The target was the carrier domain of nonribosomal peptide synthetase 2 from Cochliobolus heterostrophus: EQWSKQEEKLRDVMLEALGADHESMSKNTSFYELGMDSISVIGVTQSLKQSGFTKVTTSMILQCPTIRRLAKSLAANS

The starting nanobody, numbered sequentially along its chain, was: QVQLQESGGGLVQAGGSLRLSCAVSGSILGIVFLDWYRQAPGKQRELVASLRGDGGTYYADSVKGRFTITRDNAKNTVYLQMNSLKPEDTAVYYCHALLLGPPDYDEVLRYWGQGTQVTVSS

A model of the two together, with the target as the first chain:
Amino acid sequence: EQWSKQEEKLRDVMLEALGADHESMSKNTSFYELGMDSISVIGVTQSLKQSGFTKVTTSMILQCPTIRRLAKSLAANS
Amino acid sequence: QVQLQESGGGLVQAGGSLRLSCAVSGSILGIVFLDWYRQAPGKQRELVASLRGDGGTYYADSVKGRFTITRDNAKNTVYLQMNSLKPEDTAVYYCHALLLGPPDYDEVLRYWGQGTQVTVSS
Repeated sequence: EQWSKQEEKLRDVMLEALGADHESMSKNTSFYELGMDSISVIGVTQSLKQSGFTKVTTSMILQCPTIRRLAKSLAANS
Repeated sequence: QVQLQESGGGLVQAGGSLRLSCAVSGSILGIVFLDWYRQAPGKQRELVASLRGDGGTYYADSVKGRFTITRDNAKNTVYLQMNSLKPEDTAVYYCHALLLGPPDYDEVLRYWGQGTQVTVSS
């Protein structure tokens, strides 16, 4: 399965922020299945902003809780 | 717009049980998390239990196996069943909701209840 550089960067940040193994995430894996909750979503948002995704919001992550959906949402806003 | 009202706190002996209730009024559409937090004197507020809109649950290690979070959709109420209580569980317990805002505004909303005191004596 092909991953864009943006998608790979999103994946790496999400895996680190959620403490999940890289083998557990596909483009369609829900962040909720990896343990994202009402506290960790704040930290996830900050980690993504610090990694260069400065337009990401908590609401965007909650509504687009997979790499594929989040990457699509970020591309539409650029 | 959303209001949260806790009840069911009180004084209980160690080893005892309590059930906290959180009545939710107002619009419940868009609720992503319903949580219980607690705050002991001089300490920071900590997450105790969380219920996601999809039914998934989370518990802090200090309460796992002893506390259970549930929801009664007909009564629009969230419960925290607390068993095998310890003096360390003494705190004010707060209900918390995190909601998605309207899509046009792209924000999340957080609401807190006023808190209910739980005191566990030895």

None of these binders was made or assayed, and all structures and binding effects are computed predictions.

The first mutant had serine in place of Asp106, in the nanobody's CDR3 loop. The aspartate had no definable contacts, since the starting design could not be placed reliably on the target. Next to that design, the mutant was predicted to bind better, and it became the best design so far. Ser106 formed a backbone hydrogen bond to target Ser59. That bond needs no particular side chain, so the benefit may have come from removing a charge from an acidic stretch of the loop.

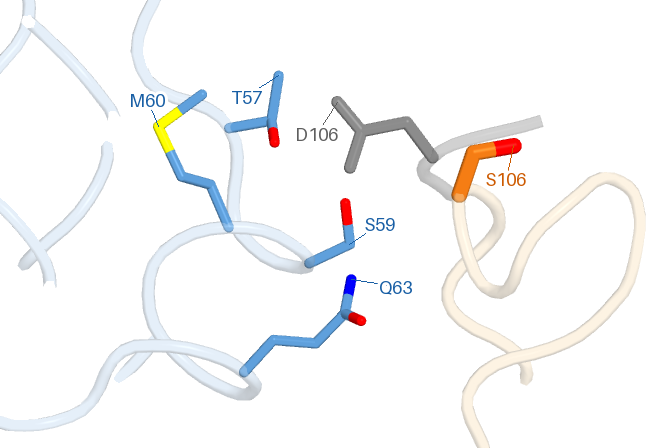
Serine in place of Asp106 near target Thr57, Ser59, Met60 and Gln63, with the old side chain gray, the new one orange and target residues blue. Throughout, dashed lines are the polar contacts of just the one model drawn; the discussion ignores those that don't recur across predictions.

The next mutant had aspartate in place of Phe33 in CDR1 and glutamate in place of Arg110 in CDR3. The phenylalanine had rested against target Tyr32, Asp37 and Ser38, and the arginine had hydrogen-bonded to the Ser38 backbone. Predicted binding was far lower, and no dependable binding mode remained. Losing the ring and adding negative charge near target Asp37 could both have contributed.

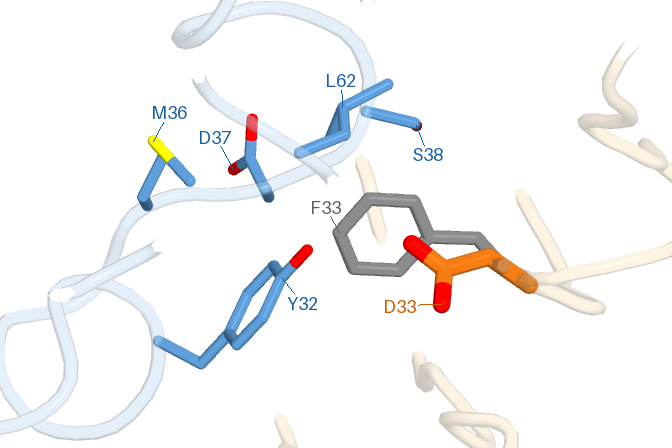
Aspartate in place of Phe33, overlaid on the earlier pose, with target Tyr32, Met36, Asp37, Ser38 and Leu62.

In CDR2, alanine was put in place of Arg52, which had leaned on target Tyr32, and lysine in place of Tyr58, which had no lasting contact. Computed affinity increased, and both mutations were kept. Ala52 made no consistent contact, but Lys58 lay along target Gly35 and Asp37, hydrogen-bonding to the glycine backbone and forming a salt bridge with the aspartate. The binder's Phe33 also reached target Met36 and Leu62. Charge pairing was a plausible cause, though the smaller residue at 52 may also have let the surfaces settle together.

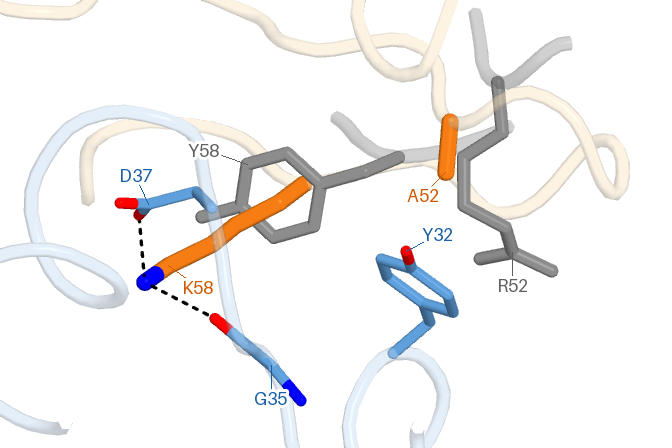
Lysine in place of Tyr58 and alanine in place of Arg52, with target Tyr32, Gly35 and Asp37.

Another CDR2 mutant had isoleucine in place of Gly53 and histidine in place of Gly56. Neither glycine had touched the target consistently. By prediction this was a far better binder, and it became the best design so far. Both new side chains met target Tyr32, His56 also reached Glu33, and the binder's Asp54 gained a hydrogen bond to target Ser30. Together the mutations probably helped by enclosing the tyrosine ring where glycine had offered no side chain.

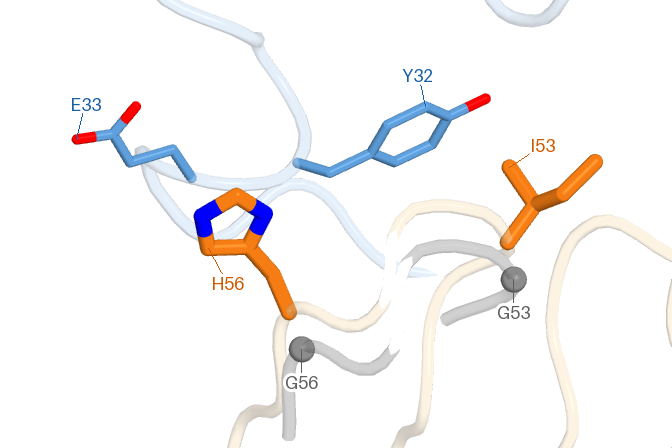
Histidine in place of Gly56 and isoleucine in place of Gly53, with target Tyr32 and Glu33.

Glutamine in place of Asp54 was combined with threonine in place of Val108 in CDR3. The aspartate had touched target Tyr32 besides bonding to Ser30, and the valine had sat against target Thr58 and Ser59. In short, the prediction was much worse. Gln54 kept only the Tyr32 contact and Thr108 only the Thr58 contact, while the binder's Ile53 came away from Tyr32. A longer side chain in CDR2 and a more polar one in CDR3 may have loosened both loops.

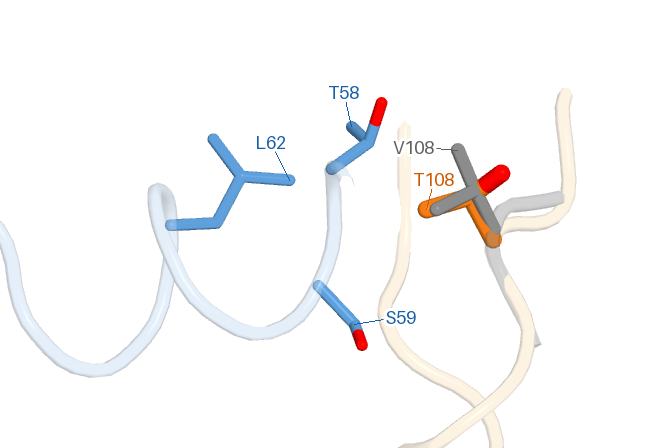
Threonine in place of Val108, with target Thr58, Ser59 and Leu62.

Threonine was then tried in place of Glu107, a CDR3 residue with no persistent target contact. Next to the best design so far, the mutant was expected to bind about equally well, and it was not kept. The threonine also stayed clear of the target, which probably explained the indifference.

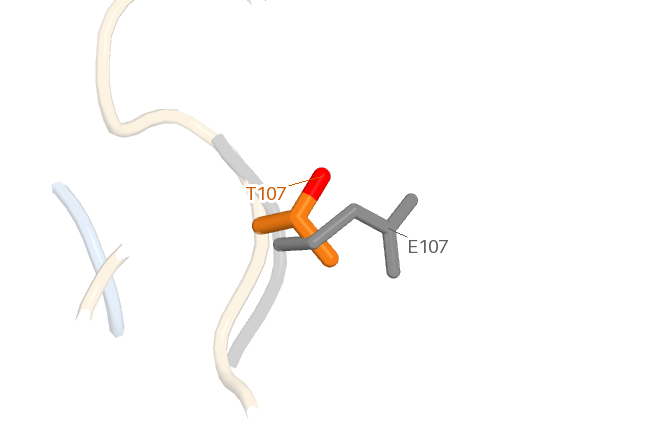
Threonine in place of Glu107, with no target residue near enough to draw.

Arginine was put in place of Tyr105, whose backbone had hydrogen-bonded to target Gln63. Modelled binding held roughly steady, and the tyrosine stayed. Arg105 preserved that bond, added a backbone bond to target Ser59 and lay against Gln63. The extra contacts brought no evident gain, but the aromatic ring appeared dispensable.

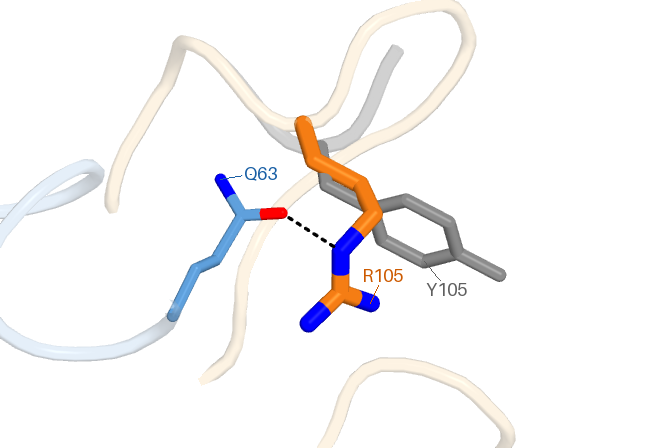
Arginine in place of Tyr105, with target Gln63.

The following mutant had arginine in place of Ser50, a CDR2 residue that had only grazed target Asp37, and lysine in place of Tyr105, with its backbone bond to target Gln63. Predicted affinity fell sharply. The nanobody shifted on the target, and neither new residue held a contact. The binder's Tyr37, Lys58 and Val108 lost their packing against target Ile39, Asp37 and Ser59, respectively. Since position 105 had tolerated a positive charge, crowding by Arg50 was the likelier cause, although it was not tested alone.

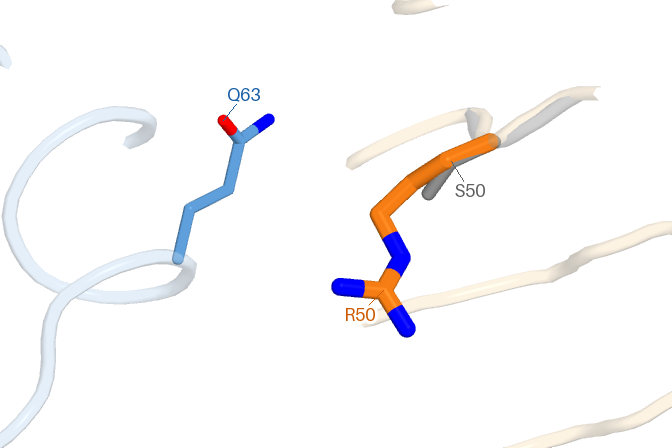
Arginine in place of Ser50, with the earlier binder overlaid on the new pose and target Gln63 drawn.

Proline in place of Ala52, which by now touched target Tyr32, was paired with valine in place of Tyr105, the backbone partner of target Gln63. The model indicated a worse binder. Pro52 still met Tyr32, but Val105 lost the backbone bond and only brushed target Thr57 and Ser59, and the binder's Val108 left Ser59. Proline and valine both restrict the backbone, so either could have altered a loop's fit.

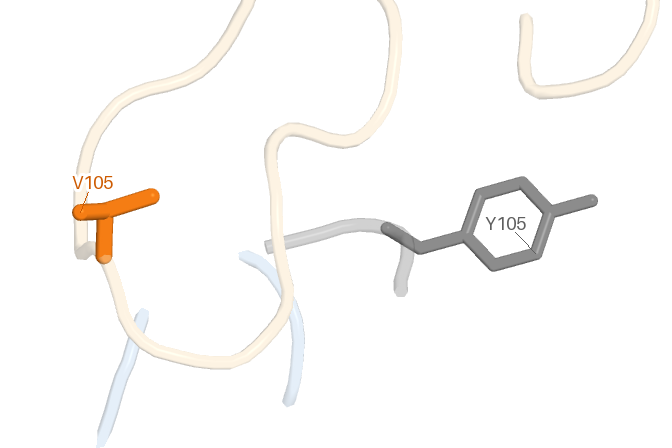
Valine in place of Tyr105, with the earlier binder overlaid on the new pose and no target residue near enough to draw.

Next came serine in place of Asp35 in CDR1 and alanine in place of Ile53. The aspartate had hydrogen-bonded to target Ser38, and the isoleucine had rested on target Tyr32. In a word, predicted binding was worse. Ser35 made only glancing contact with Ser38, and Ala53 had no regular partner. Both side chains were probably too short to do their predecessors' work.

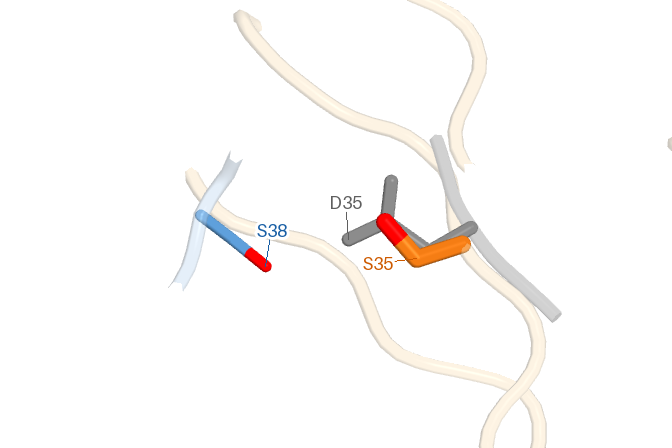
Serine in place of Asp35, with target Ser38.

A CDR3 mutant had serine in place of Leu100 and asparagine in place of Arg110. The leucine had nestled against target Ser59, Leu62 and Gln63, while the arginine had lain against target Ser38 and bonded to its backbone. Compared with the best design so far, it was predicted to bind less well. Ser100 still touched Leu62 and hydrogen-bonded to Gln63, but Asn110 lost contact. The binder's Gly101 gained backbone bonds to target Ser59 and Gln63, its Tyr105 switched from Gln63 to Ser59, and its Val108 left Ser59. The new hydrogen bonds apparently did not repay the lost packing and arginine contact.

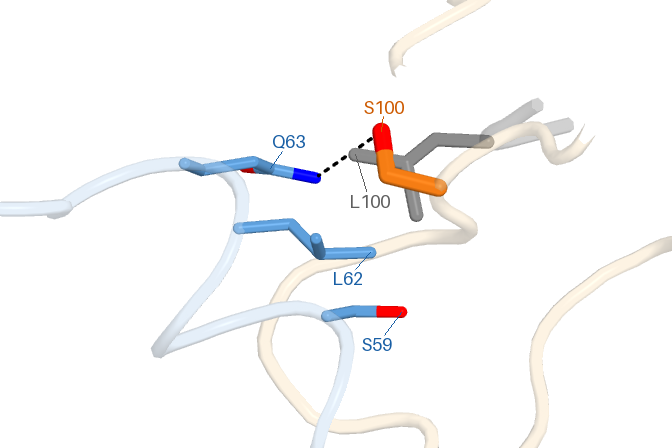
Serine in place of Leu100, with target Ser59, Leu62 and Gln63.

Arginine in place of Tyr105 was tried again, now with histidine in place of Arg110, altering the residues bonded to target Gln63 and Ser38, respectively. Computed binding was lower. His110 held no contact, Arg105 merely skimmed target Ser59, and the binder's Val108 lost Ser59 as its Ser106 met target Thr57. Because Arg105 alone had been neutral, the result pointed to position 110, where histidine probably lacked the reach to hold the loop against Ser38.

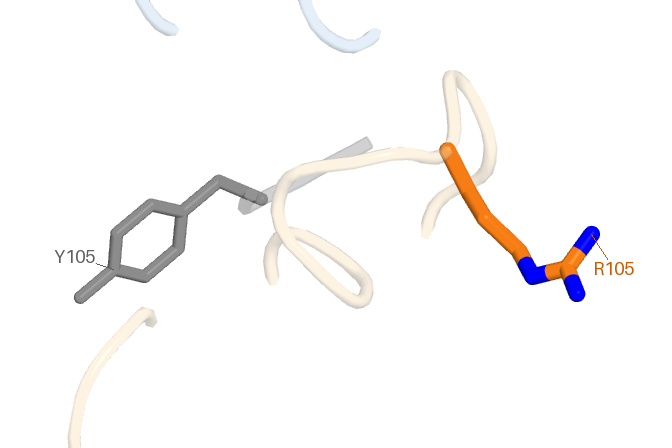
Arginine in place of Tyr105, with the earlier binder overlaid on the new pose and no target residue near enough to draw.

Tyrosine was put in place of His56, which had lain against target Tyr32 and Glu33. Predicted affinity about matched that of the best design so far, and histidine was retained. Tyr56 kept both contacts and added a hydrogen bond to Glu33, while the binder's Asp54 lost its bond to target Ser30. Either ring seemed to fit, and the exchanged bonds may have cancelled out.

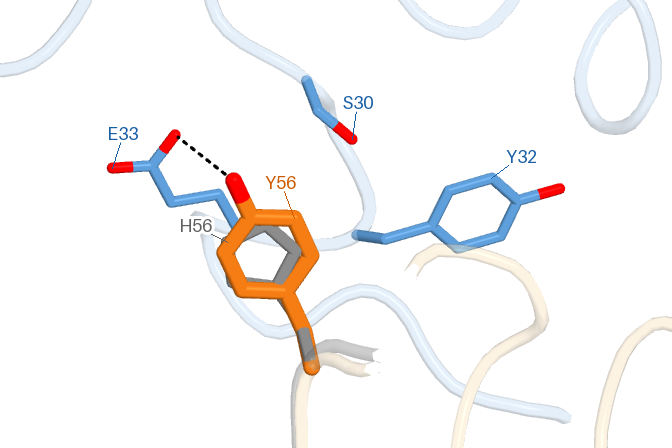
Tyrosine in place of His56, with target Ser30, Tyr32 and Glu33.

Serine in place of Phe33 was combined with tyrosine in place of Leu100. The phenylalanine had been surrounded by target Tyr32, Met36, Asp37, Ser38 and Leu62, and the leucine by Ser59, Leu62 and Gln63. This was expected to be a far worse binder, and it could not be positioned reliably. Serine probably left a central hollow unfilled, and tyrosine may have been too bulky against the target's helix.

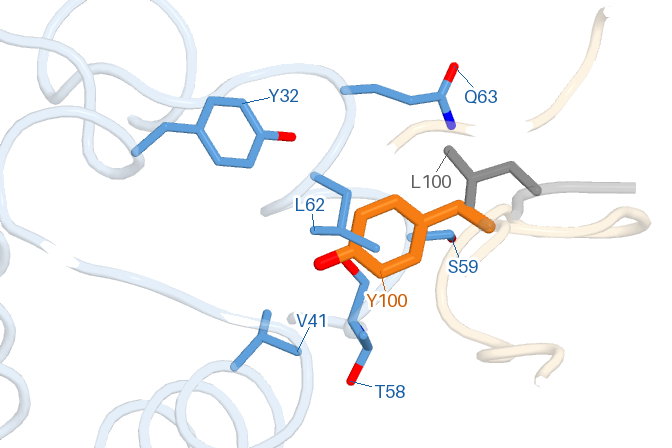
Tyrosine in place of Leu100, overlaid on the earlier pose, with target Tyr32, Val41, Thr58, Ser59, Leu62 and Gln63.

Glycine was restored in place of Ile53, a neighbor of target Tyr32, together with tyrosine in place of Arg110, the partner of target Ser38. Put simply, the modelled outcome was worse. Gly53 lost contact, and Tyr110 only grazed target Ile42. The loss of nonpolar cover on Tyr32 and of the bond to Ser38 could each have mattered.

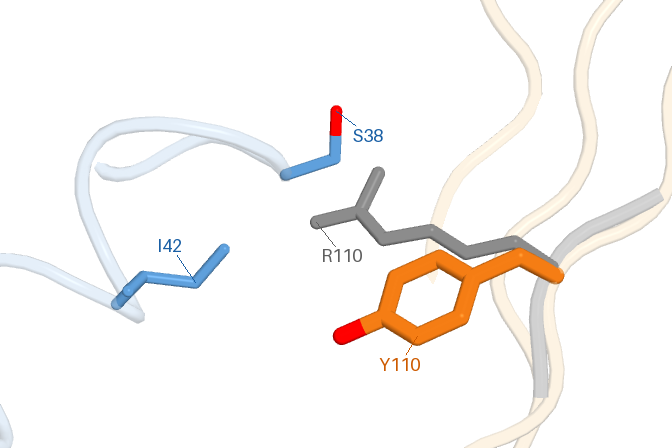
Tyrosine in place of Arg110, with target Ser38 and Ile42.

Proline in place of Phe33 was paired with lysine in place of Arg110. The former residues had, respectively, filled the space between target Tyr32, Asp37 and Leu62 and bonded to the Ser38 backbone. Against the best design so far, this mutant was predicted to bind far worse, with no trustworthy placement. Lysine preserved the charge but lacked arginine's forked hydrogen-bonding group. Proline was the stronger suspect, because placement failed whenever Phe33 was replaced, although that residue was never changed alone.

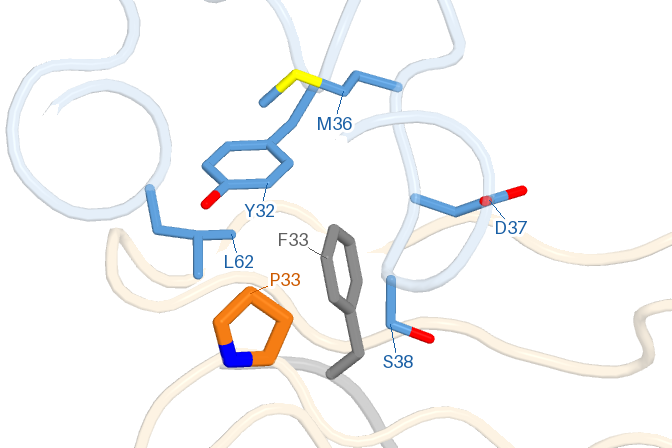
Proline in place of Phe33, with target Tyr32, Met36, Asp37, Ser38 and Leu62.

The best design overall was the fourth mutant, which carried Ala52, Ile53, His56, Lys58 and Ser106. It had a confidently modelled interface and was predicted to bind far better than the start. Its sequence was: QVQLQESGGGLVQAGGSLRLSCAVSGSILGIVFLDWYRQAPGKQRELVASLAIDGHTKYADSVKGRFTITRDNAKNTVYLQMNSLKPEDTAVYYCHALLLGPPDYSEVLRYWGQGTQVTVSS

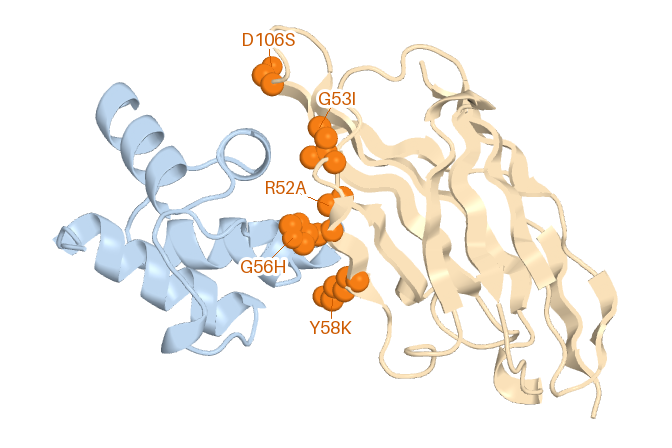
The final complex, with the target pale blue, the binder pale orange and the side chains that differ from the start as orange spheres.

The predictions favored a binder centered on the aromatic ring of Phe33, set among target Tyr32, Met36, Asp37, Ser38 and Leu62. Target Tyr32 was best enclosed, with the binder's Val32 alongside, a small residue at 52, a bulky nonpolar one at 53, aspartate at 54 and a histidine or tyrosine ring at 56. Target Asp37 suited the positive charge of Lys58. Target Ser38 drew hydrogen bonds from the binder's Asp35, Tyr37 and Arg110, while the framework residues Tyr37 and Leu47 covered target Ile39. Along the target helix bearing Thr58, Ser59, Leu62 and Gln63, the favored partners were the aliphatic Leu100 and Val108. Binder position 106 did better with serine than aspartate, and positions 105 and 107 each accepted a substitution.

The predictions argued against replacing Phe33 or Arg110, shortening the binder's Asp35 or Ile53, putting a large residue at position 50, and trading the packing of Leu100 or Val108 for polar groups. These cautions rested on paired mutations, so most individual costs remained uncertain. Extra hydrogen bonds alone did not ensure better predicted binding.